# Reshaping a minibinder for a Clostridium CarD-like regulator

The surface this binder covered was a patch of β-strands rich in tyrosines, with charged side chains around its rim. It belonged to a CarD-like transcriptional regulator from Clostridium, possibly a single domain of the protein.

Target sequence: MLKVGETIFIPKYGAGIVTSIEDRELYGKVYNYIVITFIINDMKFYIPKERINIYNIRHISGKDEINAALKIIEEDIDEINNDWSKRYRGNRRKINTGNILKIAEVIRDLYYMKDKEIMPPGEEKILEEAANMIVSEIMLVFNLEIDTAYELIRKS

Starting binder, 68 residues: MSRRRRRRRRGRRQFIFQYDPETGEITAVIAFGDPDDPDMLERAWEALRKAAPDVDPDIPIIIQDDDD

A model of the two together, with the target as the first chain:
């Protein structure tokens, strides 16, 4: 059961903090919400307690796993799959898992393509989504500001 | 000095509904507004009731700032 102060990750949304648990009455019925505040987007996510297990929420990764993800981003690669449609679907699948190591693989590959000036516009959005998710987790795990966390993953 | 209305923006302080693409059911409400405004949850519920009066509001409500 989630408690106030816990740090969590929601696939597709990124890392956040449980900031309150609230009972709200509307139209004669009481709803119990777990309220999560996400640190990248100025956003509050009100989740009914009964539905919390549907969203595949996990606690944030440990420092060792984040460091492993950072090492994946920094790996040198010298080839990519030239089939853009398979690459797009594979990258989308990886980021949707919410697995930080899989997200790191997507970022590594897309940064390589961006640095070589061969990244299609459709994949720029995937890179933005993946970067935001991992940056949000890095910020909470290492207690860093957003610009500093982006510098850990961003290659020129 | 004229009462020149500040052109705040063509902002869309509005509500978006997320849908399950396979079932067509509403899975969340996104409300654009100040996440710290205590009225935003009720506004999101009211928008859901107007758009889908048969849907139980036992779904996530997401409040995010629309401003720059």

Every structure and every shift in binding described here came from computation, with no measurement to confirm it. Each mutant carried substitutions in the binder and was compared with the current lead, initially the starting design.

## P35D and D58E

The binder's Pro35 rested against the target's Asp42 and Lys44, while its Asp58 touched Pro48 and formed a salt bridge with Arg51. Predicted binding fell sharply after these substitutions. Glu58 lacked that bridge and sat near the target's Glu50, and the binder's Asp36 lost its bridge to Lys44. The added acid and lengthened side chain may have upset the charge pairing.

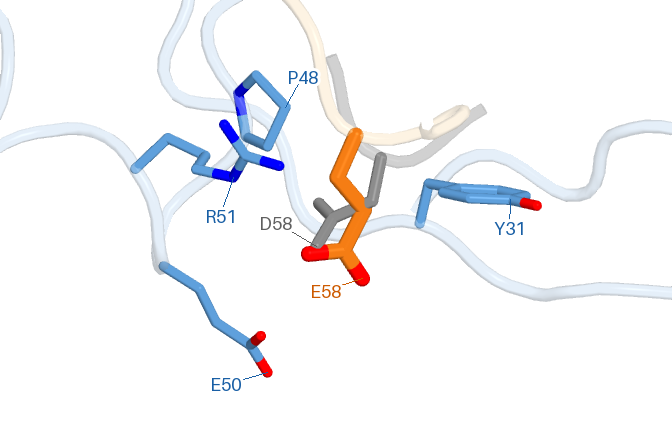
D58E beside the target's Tyr31, Pro48, Glu50 and Arg51, with the old side chain gray, the new one orange and the target blue. These views use one predicted model apiece and draw its polar contacts as dashes; the text counts only contacts that most of the models share.

## P35N and D56F

This mutant replaced Pro35 again, along with the binder's Asp56, which paired with the target's Lys29. Modelled recognition of the target was far poorer. No reliable binding arrangement emerged, so contacts could not explain why.

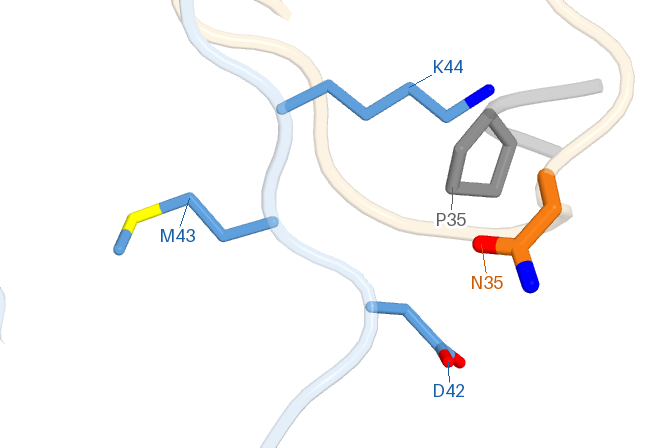
P35N with the target's Asp42, Met43 and Lys44.

## P38E and L41Q

The binder's Pro38 grazed the target's Arg24, and its Leu41 nestled among Arg24, Tyr33 and Tyr46. The pair was a predicted loss for binding. Glu38 found no stable partner and Gln41 kept only Tyr46, suggesting that a polar amide suited this aromatic patch poorly.

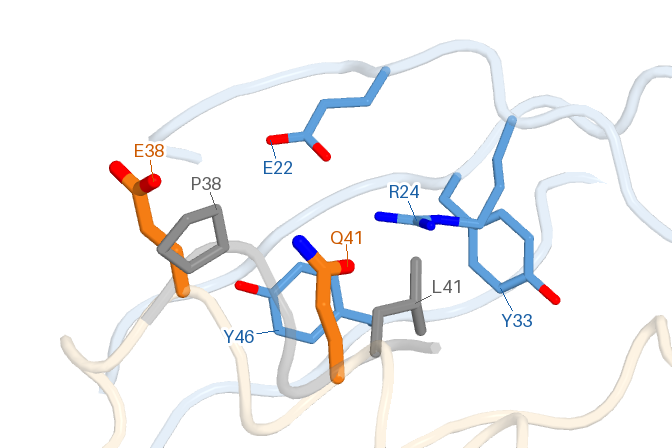
L41Q and P38E near the target's Arg24, Tyr33 and Tyr46.

## I61V and D65R

The binder's Ile61 made a backbone hydrogen bond with the target's Tyr46. Its Asp65 did the same with Asp42, placing two negative charges together. Predicted binding improved, and this mutant became the current lead. Val61 kept its backbone bond, while Arg65 exchanged its own for a salt bridge to Asp42. Turning repulsion into attraction was the likeliest reason, although neither substitution was tested alone.

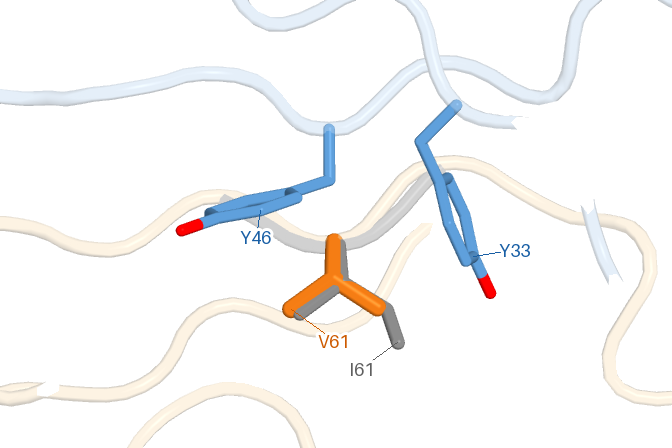
I61V beside the target's Tyr33 and Tyr46.

## P35L and I62T

Alongside Pro35, this mutant changed the binder's Ile62, which lay against the target's Tyr13, Met43 and Phe45. Recognition was predicted to be poorer. Leu35 made new contacts, but the binder's Asp36 lost its salt bridge and Thr62 reached only Met43. Threonine was probably too small and polar for this hydrophobic cluster.

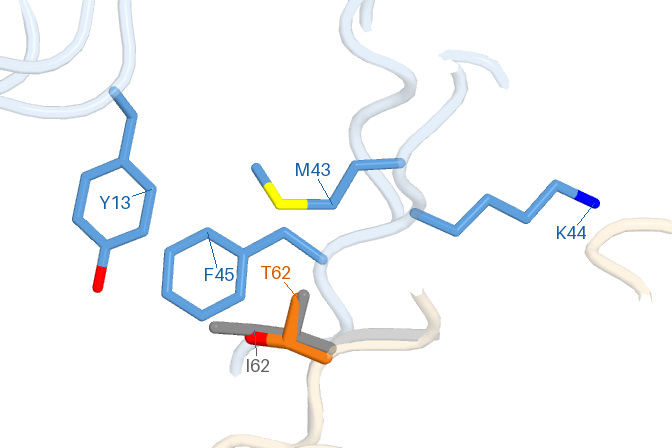
I62T with the target's Tyr13, Met43, Lys44 and Phe45.

## L41Y and Q64W

Aromatic rings replaced the binder's Leu41, in its tyrosine patch, and Gln64, which touched the target's Met43. The result was a large computed loss for binding. Both rings kept the old partners, but the binder's Trp45 lost its hydrogen bond to Tyr33 and its Ile62 left Tyr13. The extra bulk may have displaced these neighbours.

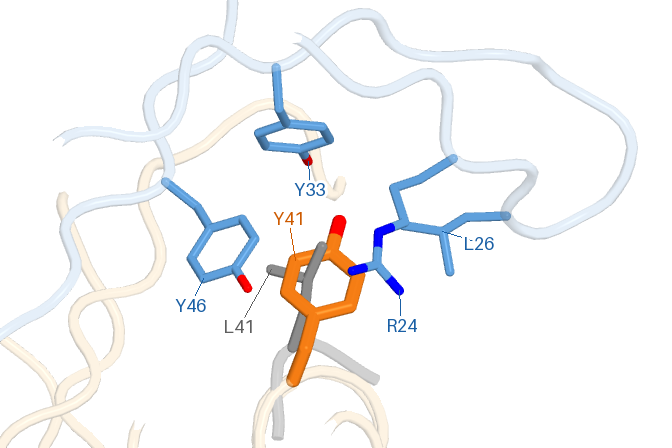
L41Y among the target's Arg24, Leu26, Tyr33 and Tyr46.

## P38A and L41K

The binder's peripheral Pro38 and well-surrounded Leu41 changed together again. Predicted binding was reduced. Ala38 had no lasting contact. Lys41 gained a salt bridge to the target's Glu22, but left Tyr33 and sat near the positive Arg24, apparently a poor trade for leucine's nonpolar fit.

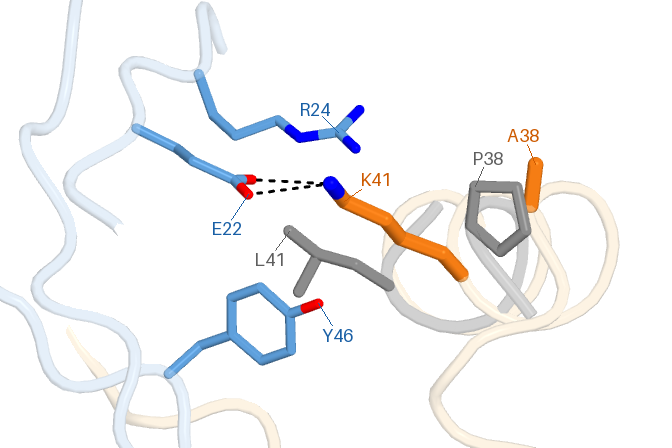
L41K and P38A near the target's Glu22, Arg24 and Tyr46, with the old binder laid onto the new pose.

## I63E and R65N

The binder's Ile63 leaned on the target's Tyr46 and bonded to the backbone of Lys44, while its Arg65 paired with Asp42. In this variant, modelled recognition was poorer. Glu63 kept the backbone bond and hydrogen-bonded to Tyr46, but Asn65 only skimmed Asp42, and the binder's Asp36 parted from Lys44. Losing these salt bridges plausibly outweighed the new bond.

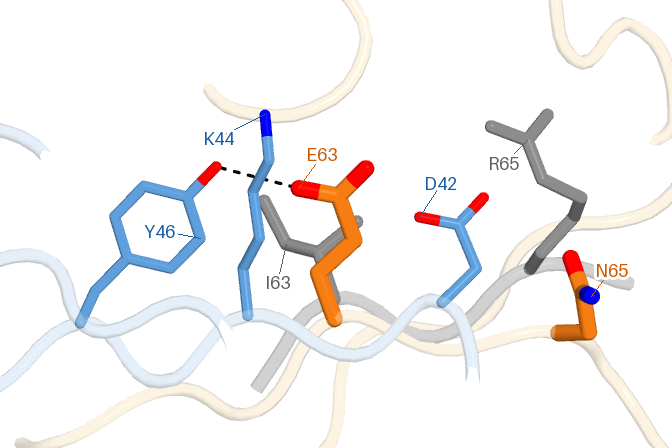
I63E and R65N with the target's Asp42, Lys44 and Tyr46.

## I62L and Q64R

The binder's Ile62 met the target's Tyr13, Met43 and Phe45, and its Gln64 met Met43. This pair was a predicted gain for binding and became the current lead. Both new residues kept the same partners, so contacts offered little explanation. Leucine may have fitted the cluster better, or arginine may have benefited from the nearby acidic Asp42.

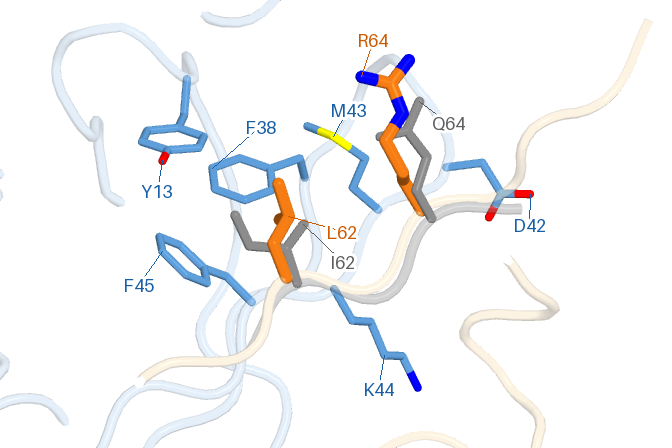
I62L and Q64R with the target's Tyr13, Asp42, Met43 and Phe45.

## I59R and V61A

The binder's Ile59 brushed the target's Tyr33, Pro48 and Arg51, and its Val61 held the backbone of Tyr46. Binding was predicted to drop steeply. The binder shifted, leaving neither new residue in steady contact. Alanine favors strands less than valine, and arginine may have repelled the target's Arg51, so either could have contributed.

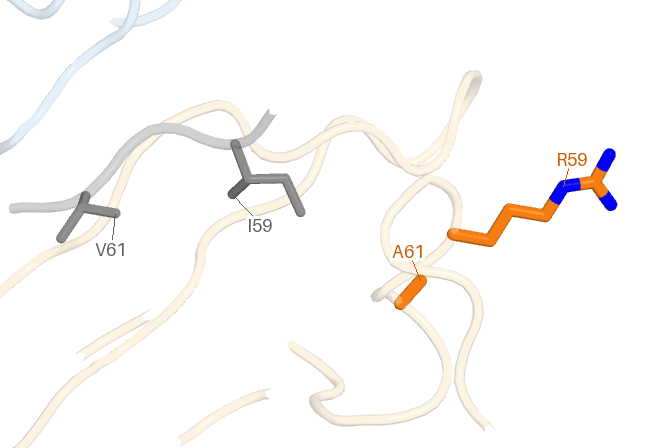
V61A and I59R, with the old binder laid onto the new pose and no target residue close enough to draw.

## W45I and D58N

The binder's Trp45 touched the target's Leu26 and hydrogen-bonded to Tyr33. Its Asp58 by now sat near the acidic Glu50, without its original salt bridge. Predicted recognition was better, making this mutant the current lead. Ile45 touched Tyr27 instead, while Asn58 retained Tyr31, Pro48 and a backbone hydrogen bond to Arg51. Removing the charge beside Glu50 probably helped, though the smaller residue at 45 may have mattered too.

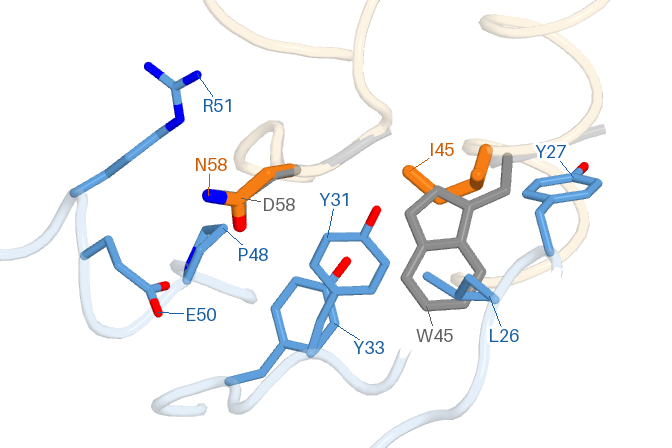
D58N and W45I with the target's Leu26, Tyr27, Tyr33, Glu50 and Arg51.

## P35L and D36V

The binder's Pro35 and Asp36 both contacted the target's Lys44, the latter through a salt bridge. Replacing them was a major loss for predicted binding. The complex could not be modelled with confidence, but sacrificing both the proline's rigidity and the bridge may have unsettled the loop.

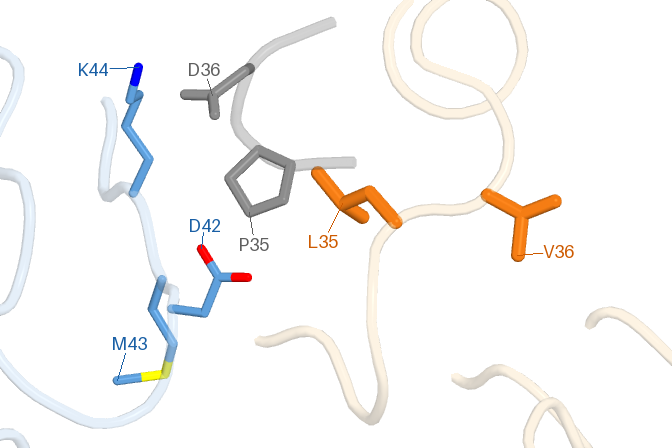
P35L and D36V near the target's Asp42, Met43 and Lys44, with the variant laid onto the earlier design's pose.

## D36N and R49K

This mutant changed Asp36 again, plus the binder's Arg49, which lay against the target's Tyr27. Predicted binding was essentially unchanged, and the current lead stayed. Asn36 hydrogen-bonded to Lys44 and Lys49 still met Tyr27, so a neutral polar partner seemed sufficient for Lys44.

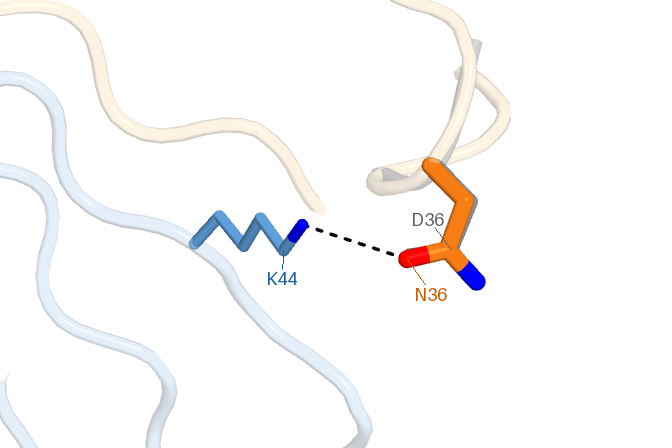
D36N beside the target's Lys44.

## R49K and I59V

The binder's Arg49, beside the target's Tyr27, was changed with Ile59, which lightly touched Tyr33, Pro48 and Arg51. Modelled recognition remained intact, with no gain to carry forward. Both conservative replacements kept their partners, which likely explained the tie.

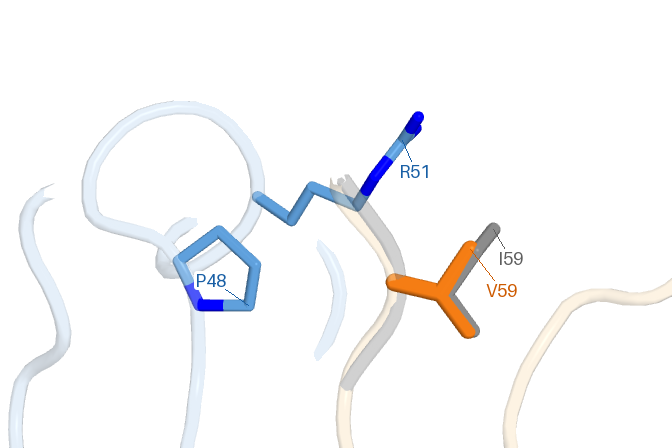
I59V near the target's Pro48 and Arg51.

## T27V and I63F

The binder's Thr27 was only just in reach of the target's Tyr55, while its Ile63 engaged Lys44 and Tyr46. The pair was a heavy predicted loss. Val27 remained marginal, and Phe63 kept the backbone bond while adding contact with Lys44. Nothing in these contacts accounted for the drop.

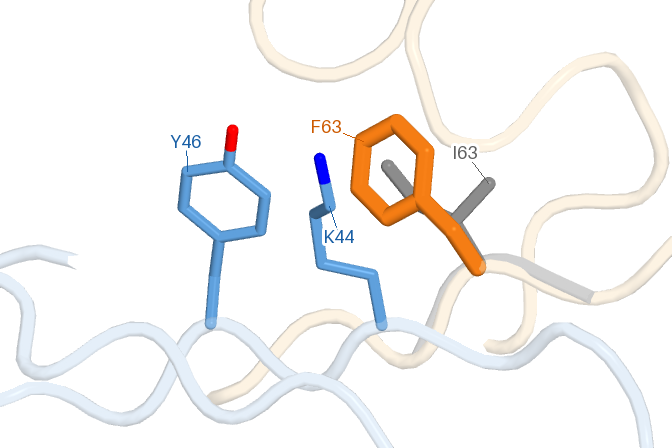
I63F with the target's Lys44 and Tyr46.

## L41F and N58L

The binder's Leu41 sat among the target's Arg24, Tyr33 and Tyr46, and its Asn58 beside Tyr31, Pro48 and Arg51. Computed binding stayed about the same, so the current lead was kept. Phe41 also reached Leu26 and Leu58 reached Glu50, while the binder's Ile45 lost Tyr27. Both sites seemed to tolerate these nonpolar residues, although opposing effects could have cancelled.

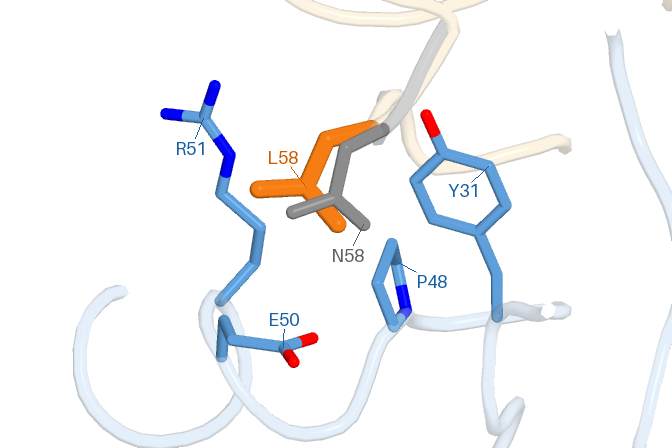
N58L with the target's Tyr31, Pro48, Glu50 and Arg51.

## P57A and L62A

The binder's Pro57 rested on the target's Tyr31, and its Leu62 on Tyr13, Met43 and Phe45. Predicted recognition was much poorer. The binder docked differently, with Ala57 lacking steady contact and Ala62 relocated to the target's Val30, Tyr31 and Asn32. Trimming both side chains probably removed anchors for the original arrangement.

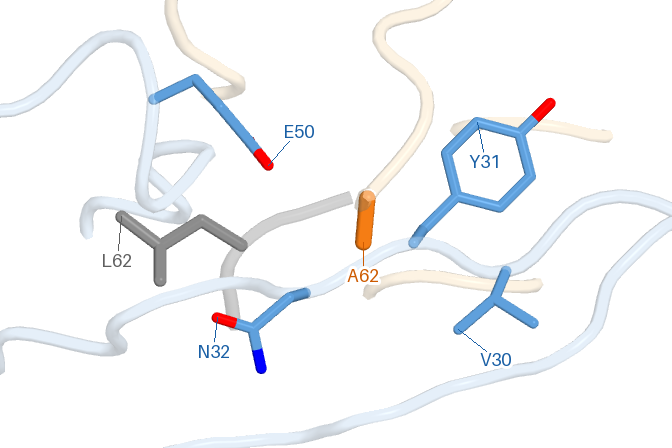
L62A near the target's Val30, Tyr31 and Asn32, with the old binder laid onto the new pose.

## The final design

The best design combined W45I, D58N, I61V, I62L, Q64R and D65R. It was predicted to bind far better than the start, with a confidently modelled interface.

Final sequence: MSRRRRRRRRGRRQFIFQYDPETGEITAVIAFGDPDDPDMLERAIEALRKAAPDVDPNIPVLIRRDDD

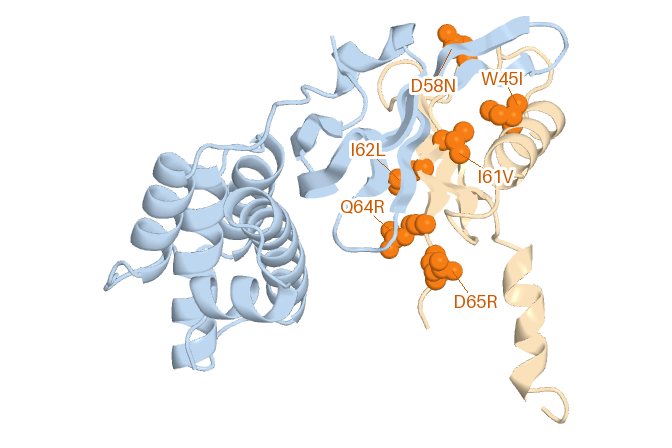
The final complex, with the target pale blue, the binder pale orange and the changed side chains as orange spheres.

## What this target wants

Because substitutions came in pairs, individual preferences remained inferences. The predictions favored a binder strand paired with the backbone of the target's Lys44 and Tyr46, using valine at binder position 61, isoleucine at 63 and leucine at 62 to cover the Tyr13, Met43 and Phe45 cluster. They also favored arginine at 64 and 65, the latter facing the target's Asp42.

Elsewhere on the binder, they favored leucine or phenylalanine at 41, isoleucine at 45, an uncharged residue at 58, proline at 35 and 57, and aspartate or asparagine at 36 for the target's Lys44. The things to avoid were acids facing Asp42 or Glu50, polar side chains at 41, small ones at 61 or 62, and possibly large rings at 63 or 64.